Side-chain replacements in a minibinder against a bacteriophage CI repressor-like protein

The target was a bacteriophage CI repressor-like protein from Burkholderiales, possibly a single domain of it, with the sequence: MYFDVLENLTAEDRRRLAEHGVPSSRISEWRSANRLPTRSQALALATVKNLDFGVLERELTILEMKKDSEKNAGFQHLMTRLKGAWQFS

The starting design was an 88-residue minibinder with the sequence: MKSKEEKLKELREKFKRLMKIGISSFNDLFGIVHGIFVLEELYKIAPSEEIKKEIEKLKEKKKGTKAFIFYLFDEMAETLDEIDEVKN

Structure prediction before any mutation:
């Protein structure tokens, strides 16, 4: 959901986000996955795009865990093993 | 003495239990993160030492919950490795 929403932001959507204090440069950082929105910025995005904030908040929490897990060998190993299991099941 | 099939069944059941615990732990994490957001917004409107203490308590709980989830990742990966060793 999140990345699809970012890819389909219209000029009007970006104007409304700016009215909520979210500049276009920040939106570019979100689209490149260099930065995640704060919860306040996520609320602004949900308001502008009429999204379920609870669903968005949970997705962002998962993305935060994925970024943190880039430093966690166990998570990377688990993902590799699960992908391998799918190929041989 | 356990058969190959019995050992695989036990390991697969262990993996299922770890997955269930992981789902529960992620649900806990969702609630903690949401609670921090709500309290931080409340603090902006009505600052108090009590709210600040609760925010810090939830932040520590978040840290512990994340660490436990990473521990579960390690255990799940080990369990899959054990399954592969039994299967050869």

All structures and binding changes described here came from a computational model that evaluated predicted interfaces, and none was measured.

In the starting complex, two binder helices lay along a largely helical stretch of the target. At one end of the site, helix 1 placed F37 against target R39 and F53, while binder H34 and E41 formed hydrogen bonds to target E57 and S40. In the middle, binder F26, L29, F30, I69 and F70 covered a surface that included target T61, I62 and M65, and binder K62 and K66 paired with acidic target residues alongside. At the other end, binder F15, F73, M76 and A77 gathered around target L78, and binder D81 and D84 formed salt bridges with target R81. Each trial altered the best design then available, called the parent, and was compared with it.

Trial 1. By the model's reckoning, the K66A variant was a weaker binder than the parent. In helix 2, K66 had formed salt bridges with target E64 and D68 and rested against target M65. Lysine suits such a spot because its hydrocarbon stem can cover a nonpolar neighbour while its charged tip reaches carboxylates. Alanine can do little of either, which may explain why the variant could not be placed on the target with confidence. The starting design remained the parent.

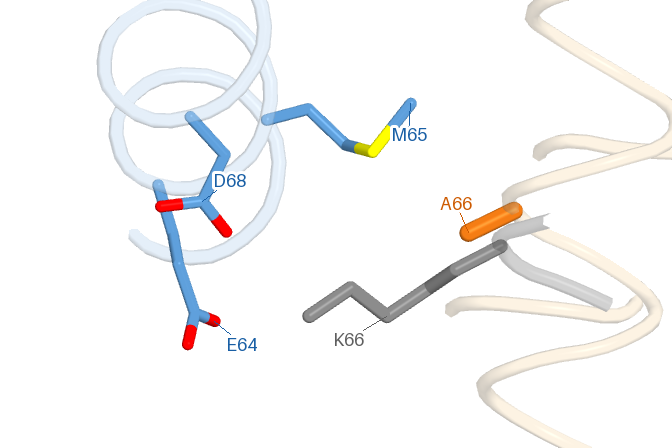
K66A beside target E64, M65 and D68, with the old side chain in gray, the new one in orange and the target's residues in blue. Each close-up shows one of several predicted models, with close polar atoms joined by dashes; only those that persist from model to model count as bonds in the text.

Trial 2. F37L was expected to weaken binding. The ring of F37, in helix 1, had lain against target R39 and F53, where a flat aromatic face can complement both an arginine side chain and another ring. Leucine is hydrophobic but smaller and branched. The model found no reliable arrangement for this complex, so a poorer fit to those neighbours could only be inferred. F37 was retained.

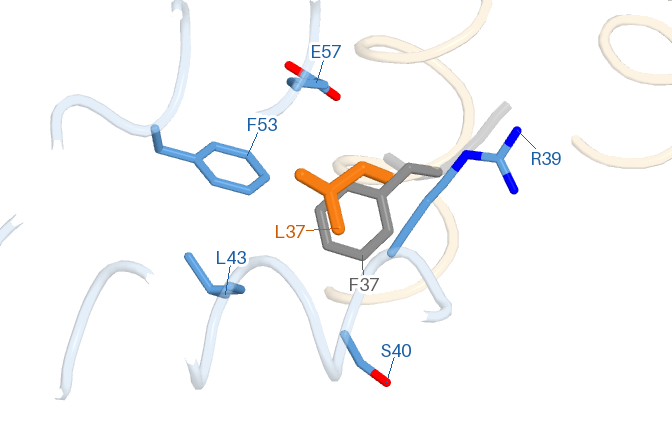
F37L with target R39, S40, L43, F53 and E57.

Trial 3. Set against the parent, the K59E variant outperformed it in the prediction. K59, in helix 2, had made no consistent contact with the target, whereas E59 formed a salt bridge with target R39. Reversing the charge plausibly turned an unhelpful lysine near an arginine into a partner for it. Helix 1 also made new contacts nearby, with V33 meeting target E57, I36 meeting target R39 and F37 reaching target L43. K59E was carried forward.

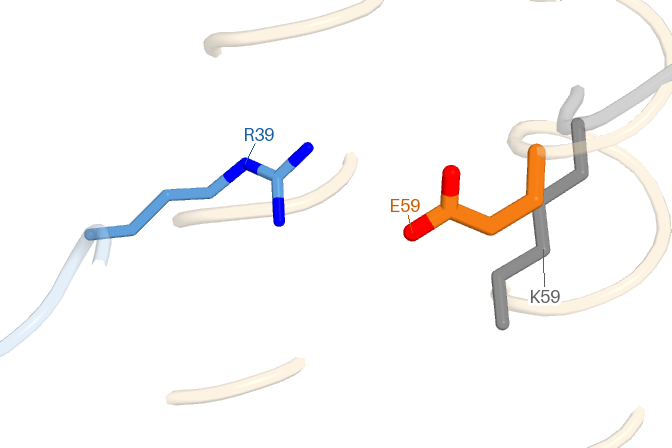
K59E and target R39.

Trial 4. The variant combining F30L and K66L was, in the model's estimate, a far weaker binder than the parent. F30 in helix 1 had covered target R58, T61 and I62, and K66 had bridged target E64 and D68 while touching M65. The two leucines removed an aromatic surface and a positive charge together, and no dependable binding geometry emerged. The loss could not be divided between them, although trial 1 had already suggested a need for the lysine. Neither was kept.

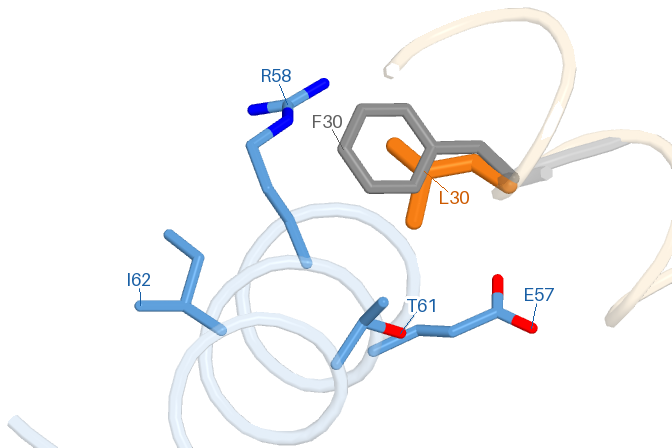
F30L with target E57, R58, T61 and I62.

Trial 5. V86I was expected to leave binding about as it was. Position 86 lies near the end of the binder's second helix, and neither valine nor isoleucine made a lasting contact with the target. An extra methylene group away from the interface would have little to act on. Binder A77 lost its contact with target H77 at no evident cost, and the parent was unchanged.

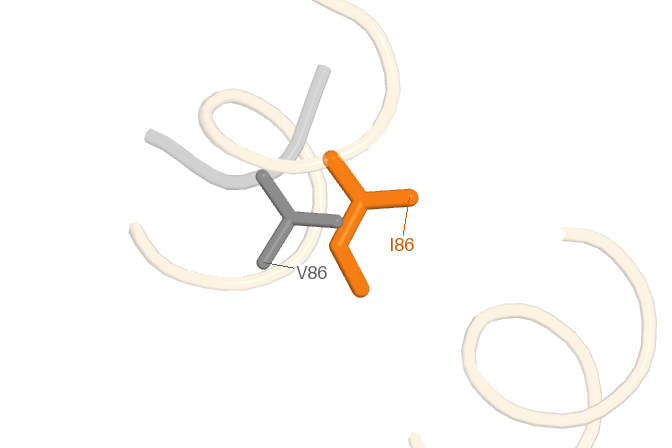
V86I, with no target residue close enough to be drawn.

Trial 6. In the computed comparison, F37W underperformed the parent. Binder F37 had touched target R39, L43 and F53, but tryptophan kept only the contact with F53, and binder A77 lost touch with target H77. The larger ring system thus engaged less of the target. Together with the leucine result, this suggested that the site depended on the particular shape of phenylalanine, which was retained.

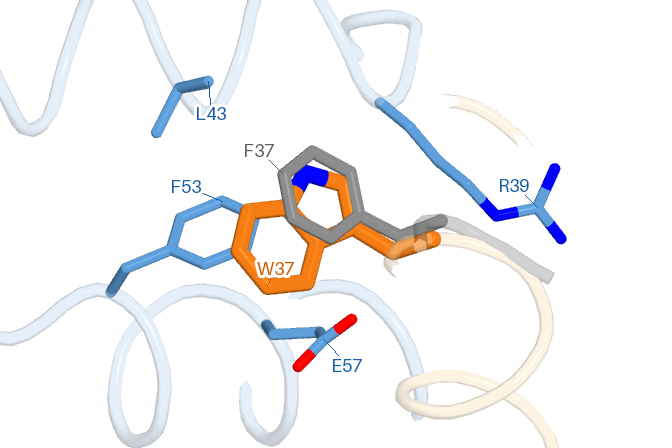
F37W with target R39, L43, F53 and E57.

Trial 7. The model judged the A77L variant a weaker binder than the parent. In helix 2, leucine touched the same target residues as alanine had, namely G74, H77 and L78. Elsewhere, binder F15 reached target L82 and binder E41 formed a hydrogen bond to target S40, but the helix 1 contacts that had arrived with K59E were lost. Added bulk at a closely fitting position may have nudged the binder enough to disturb the far end of the site. A77 was kept.

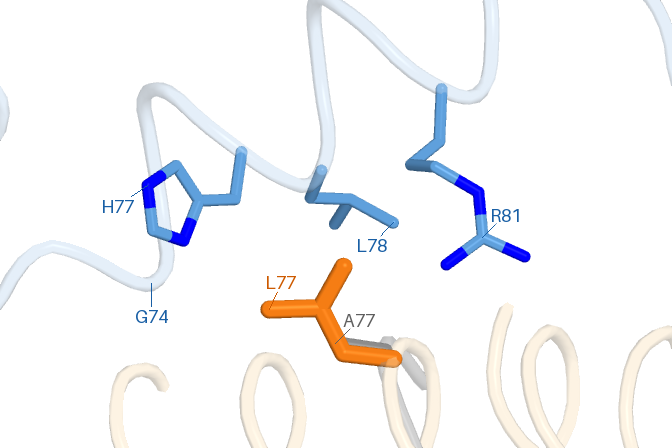
A77L with target G74, H77, L78 and R81.

Trial 8. L29Y and D74N together were expected to improve binding. In helix 1, Y29 lay against target T61 and M65 as leucine had, but offered a broader surface. In helix 2, D74 had only grazed target N72 and G74, and the uncharged N74 just brushed G74. Binder F26 gained contacts with target T61 and I62, and binder N27 formed a hydrogen bond to target R58. Meanwhile, binder F30, V33 and I36 parted from target I62, E57 and R39, respectively. Better packing in the middle of the site was a possible cause of the gain, but neither replacement was tested alone. Both were carried forward.

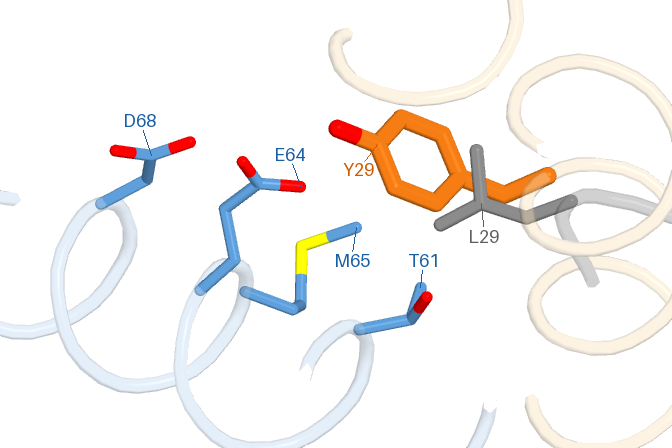
L29Y with target T61, E64, M65 and D68.

Trial 9. Measured against the parent within the model, D81K outperformed it by a wide margin. D81, in helix 2, had formed a hydrogen bond to target H77 and a salt bridge with target R81. Lysine gave up both and simply lay against H77, an exchange that hardly accounted for the result. The more suggestive change was in helix 1, where M19 now met Q87 and F88 in the target's C-terminal tail, and I23 also met F88. Burial of that aromatic ring may have outweighed the lost polar bonds and the lost contacts of binder F70, A77 and L80 with target N72, L78 and L82. How the lysine brought this about was unclear. D81K was carried forward.

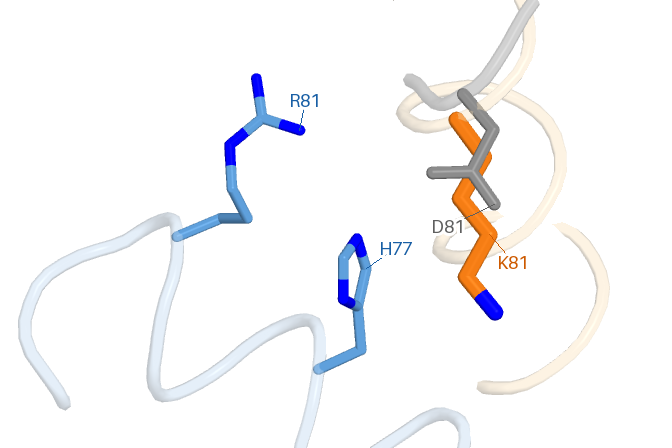
D81K with target H77 and R81.

Trial 10. By the model's reckoning, the I69V variant was a much weaker binder than the parent. I69, in helix 2, had touched both M65 and F88 of the target. Valine, shorter by one carbon, reached only M65, and binder M19 and I23 also lost their hold on the target's tail. New contacts made by binder K66 and F70 did not compensate. The isoleucine appeared to form part of a seat for target F88, and it was retained.

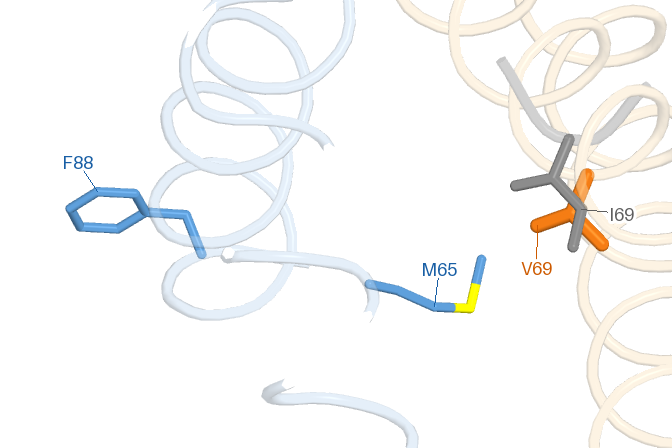
I69V with target M65 and F88.

Trial 11. The pair K66L and F70T was expected to weaken binding greatly. In the parent, K66 had rested on target M65 and formed a salt bridge with D68, while F70, one turn further along helix 2, had covered target D68 and S69. Leucine cannot pair with a carboxylate, and threonine offers much less surface than phenylalanine. The model could not settle on a trustworthy complex, and the two effects could not be separated. The parent stood.

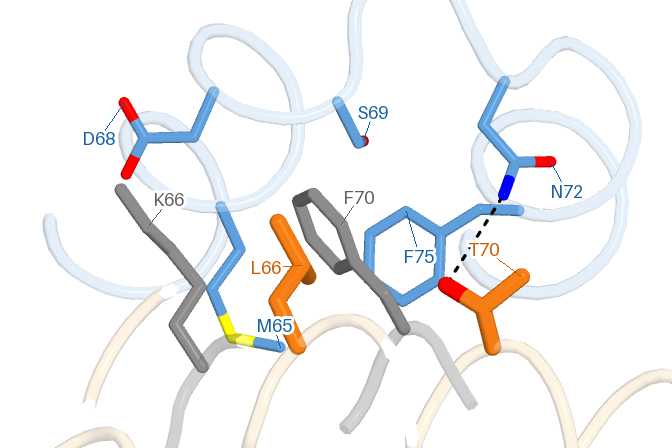
F70T and K66L with target M65, D68, S69, N72 and F75.

Trial 12. In the prediction, F73Y fell far short of the parent. From helix 2, F73 had contacted target S69, N72, F75, L78, W86 and F88, linking the body of the target to its tail. Tyrosine formed a hydrogen bond to target S69 and touched G74, but it lost W86 and F88, and binder M19 and I23 lost the tail as well. Accommodating a polar hydroxyl probably disturbed this cluster of rings by more than the new bond could repay. F73 was kept.

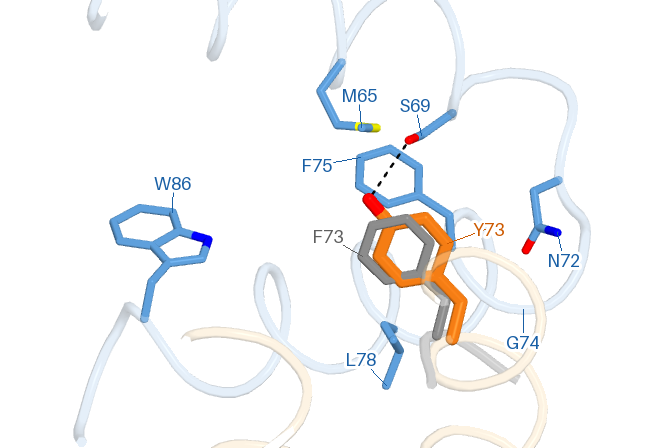
F73Y with target S69, N72, G74, F75, L78 and W86.

Trial 13. The F73M variant was, by the model's account, a far weaker binder than the parent. Methionine touched target G74, F75 and L78 but gave up S69, N72, W86 and F88. Binder M19 left the tail for target H77 and L78, and binder F15 moved from L78 to H77. Hydrophobicity alone therefore seemed insufficient at position 73, where both variants pointed to a need for an unsubstituted ring. The replacement was discarded.

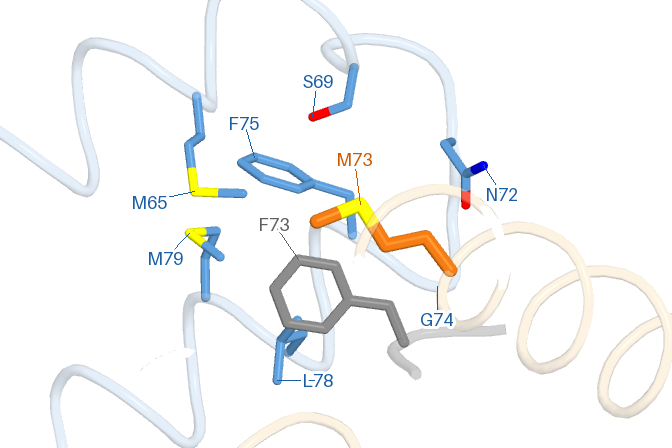
F73M with target S69, N72, G74, F75 and L78.

Trial 14. F37Y was expected to weaken binding substantially. Tyrosine lay against target R39 and F53 just as the binder's phenylalanine had, so the local contacts did not explain the result. The visible loss was distant, where binder M19 and I23 no longer met the target's tail. Phenylalanine had now been preferred to leucine, tryptophan and tyrosine at this position, and it remained in place.

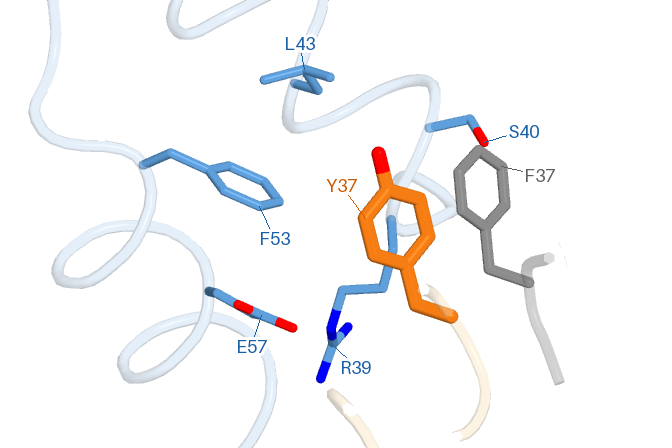
F37Y with target R39, S40, L43, F53 and E57.

Trial 15. When the two were modelled, M76L underperformed the parent by a large margin. M76, in helix 2, had touched target L78 and F88, whereas leucine touched only L78. Binder F15 also lost target L78, and binder M19 lost Q87 and F88. The long, flexible methionine could presumably reach the ring of target F88 in a way that the shorter, branched leucine could not. M76 was retained.

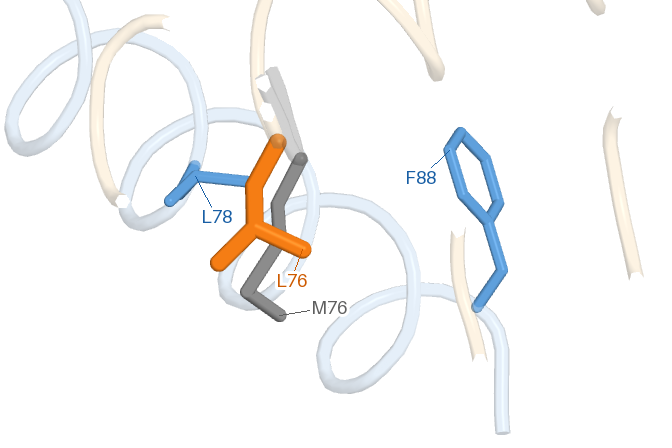
M76L with target L78 and F88.

Trial 16. The model rated the variant carrying N27Q and D84H a much weaker binder than the parent. N27 in helix 1 had formed a hydrogen bond to target R58, and D84 in helix 2 a salt bridge with target R81. Glutamine sets the same amide one carbon further out, and histidine lacks the negative charge that attracts arginine. Either change could have mattered, and the predicted complex was too uncertain to show which. Neither was adopted.

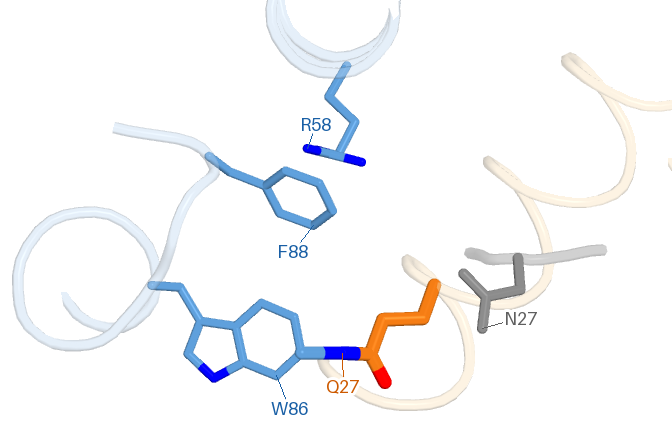
N27Q with target R58, W86 and F88.

Trial 17. G22L was expected to reduce binding sharply. G22, in helix 1, had made only glancing contact with target F88. Leucine established no stable contact of its own, and although binder F73 gained target G74, the neighbouring binder residues M19 and I23 lost the tail. The glycine had probably been useful for the room it left, which a leucine side chain would take from target F88. G22 was kept.

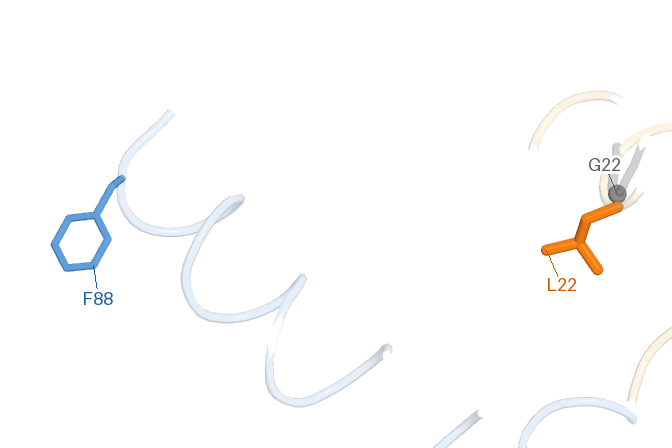
G22L and target F88.

Trial 18. Compared with the parent, I69L was predicted to perform far worse. Like valine before it, leucine kept the contact with target M65 and lost that with F88. The binder also shifted on the target, with M19 moving from the tail to target H77 and L78, and F15 from L78 to H77. Since leucine and isoleucine are isomers, the position seemed to require isoleucine's branching as well as its size. The parent was unchanged.

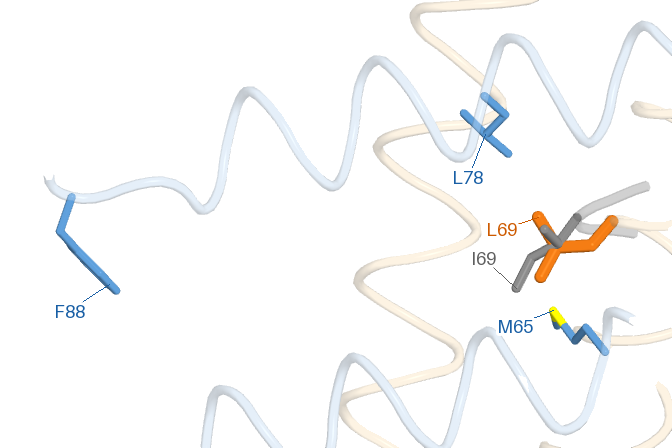
I69L with target M65, L78 and F88.

Trial 19. By the model's reckoning, the K81N variant was a weaker binder than the parent. Asparagine exchanged the lysine's packing against target H77 for a hydrogen bond to it, resembling the one made by the original aspartate. Binder M19 lost target Q87 and F88, and binder F26 lost target M65. Because neutral asparagine also fell short of lysine, the gain in trial 9 was probably not due solely to removing a negative charge, and lysine's length or positive charge may have contributed. K81 was retained.

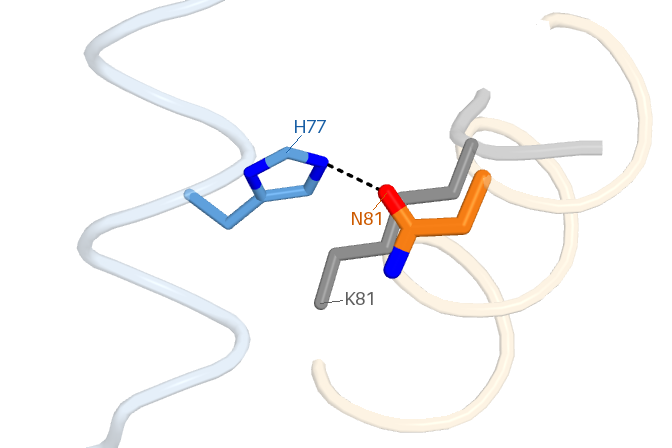
K81N and target H77.

The best design overall was the one from trial 9, which carried L29Y, K59E, D74N and D81K. It had a confidently modelled interface and was predicted to bind far better than the starting design. Its sequence was: MKSKEEKLKELREKFKRLMKIGISSFNDYFGIVHGIFVLEELYKIAPSEEIKKEIEKLEEKKKGTKAFIFYLFNEMAETLKEIDEVKN

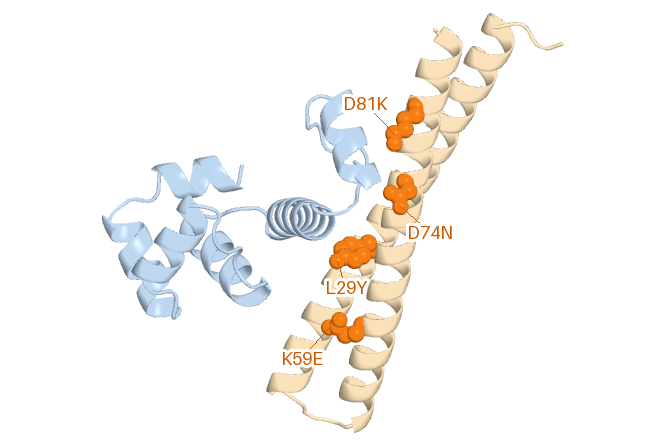
The whole final complex, with the target in pale blue, the binder in pale orange and the side chains that differ from the start as orange spheres.

Taken together, the predictions favoured a binder that covered the target's helices while enclosing F88 of its tail. In the final design, binder M19, I23, F26, I69, F73 and M76 surrounded that ring. The preferred side chains were specific: isoleucine at 69, phenylalanine at 73, methionine at 76 and a space-leaving glycine at 22. Along the target's helices, binder F26, Y29 and F30 supplied aromatic cover across R58, T61, I62 and M65, with binder F70 over D68 and S69. The model also preferred phenylalanine at 37, against target R39 and F53, and a small residue at 77, against target G74 and H77.

Among polar residues, the predictions favoured lysine at binder position 66, near target D68, and at 81, against target H77. Glutamate was preferred to lysine at 59, although its salt bridge to target R39 was not among the final contacts. Binder N27 and D84 engaged target R58 and R81, and N74 formed a hydrogen bond to the backbone of target G74, but these positions were changed only in paired replacements. The changes to avoid, according to the model, were extra bulk at 22 or 77, loss of the lysines at 66 and 81, a hydroxyl on the ring at 37 or 73, and seemingly conservative hydrophobic exchanges around target F88. A new hydrogen bond did not make up for losing the packing against the target's tail.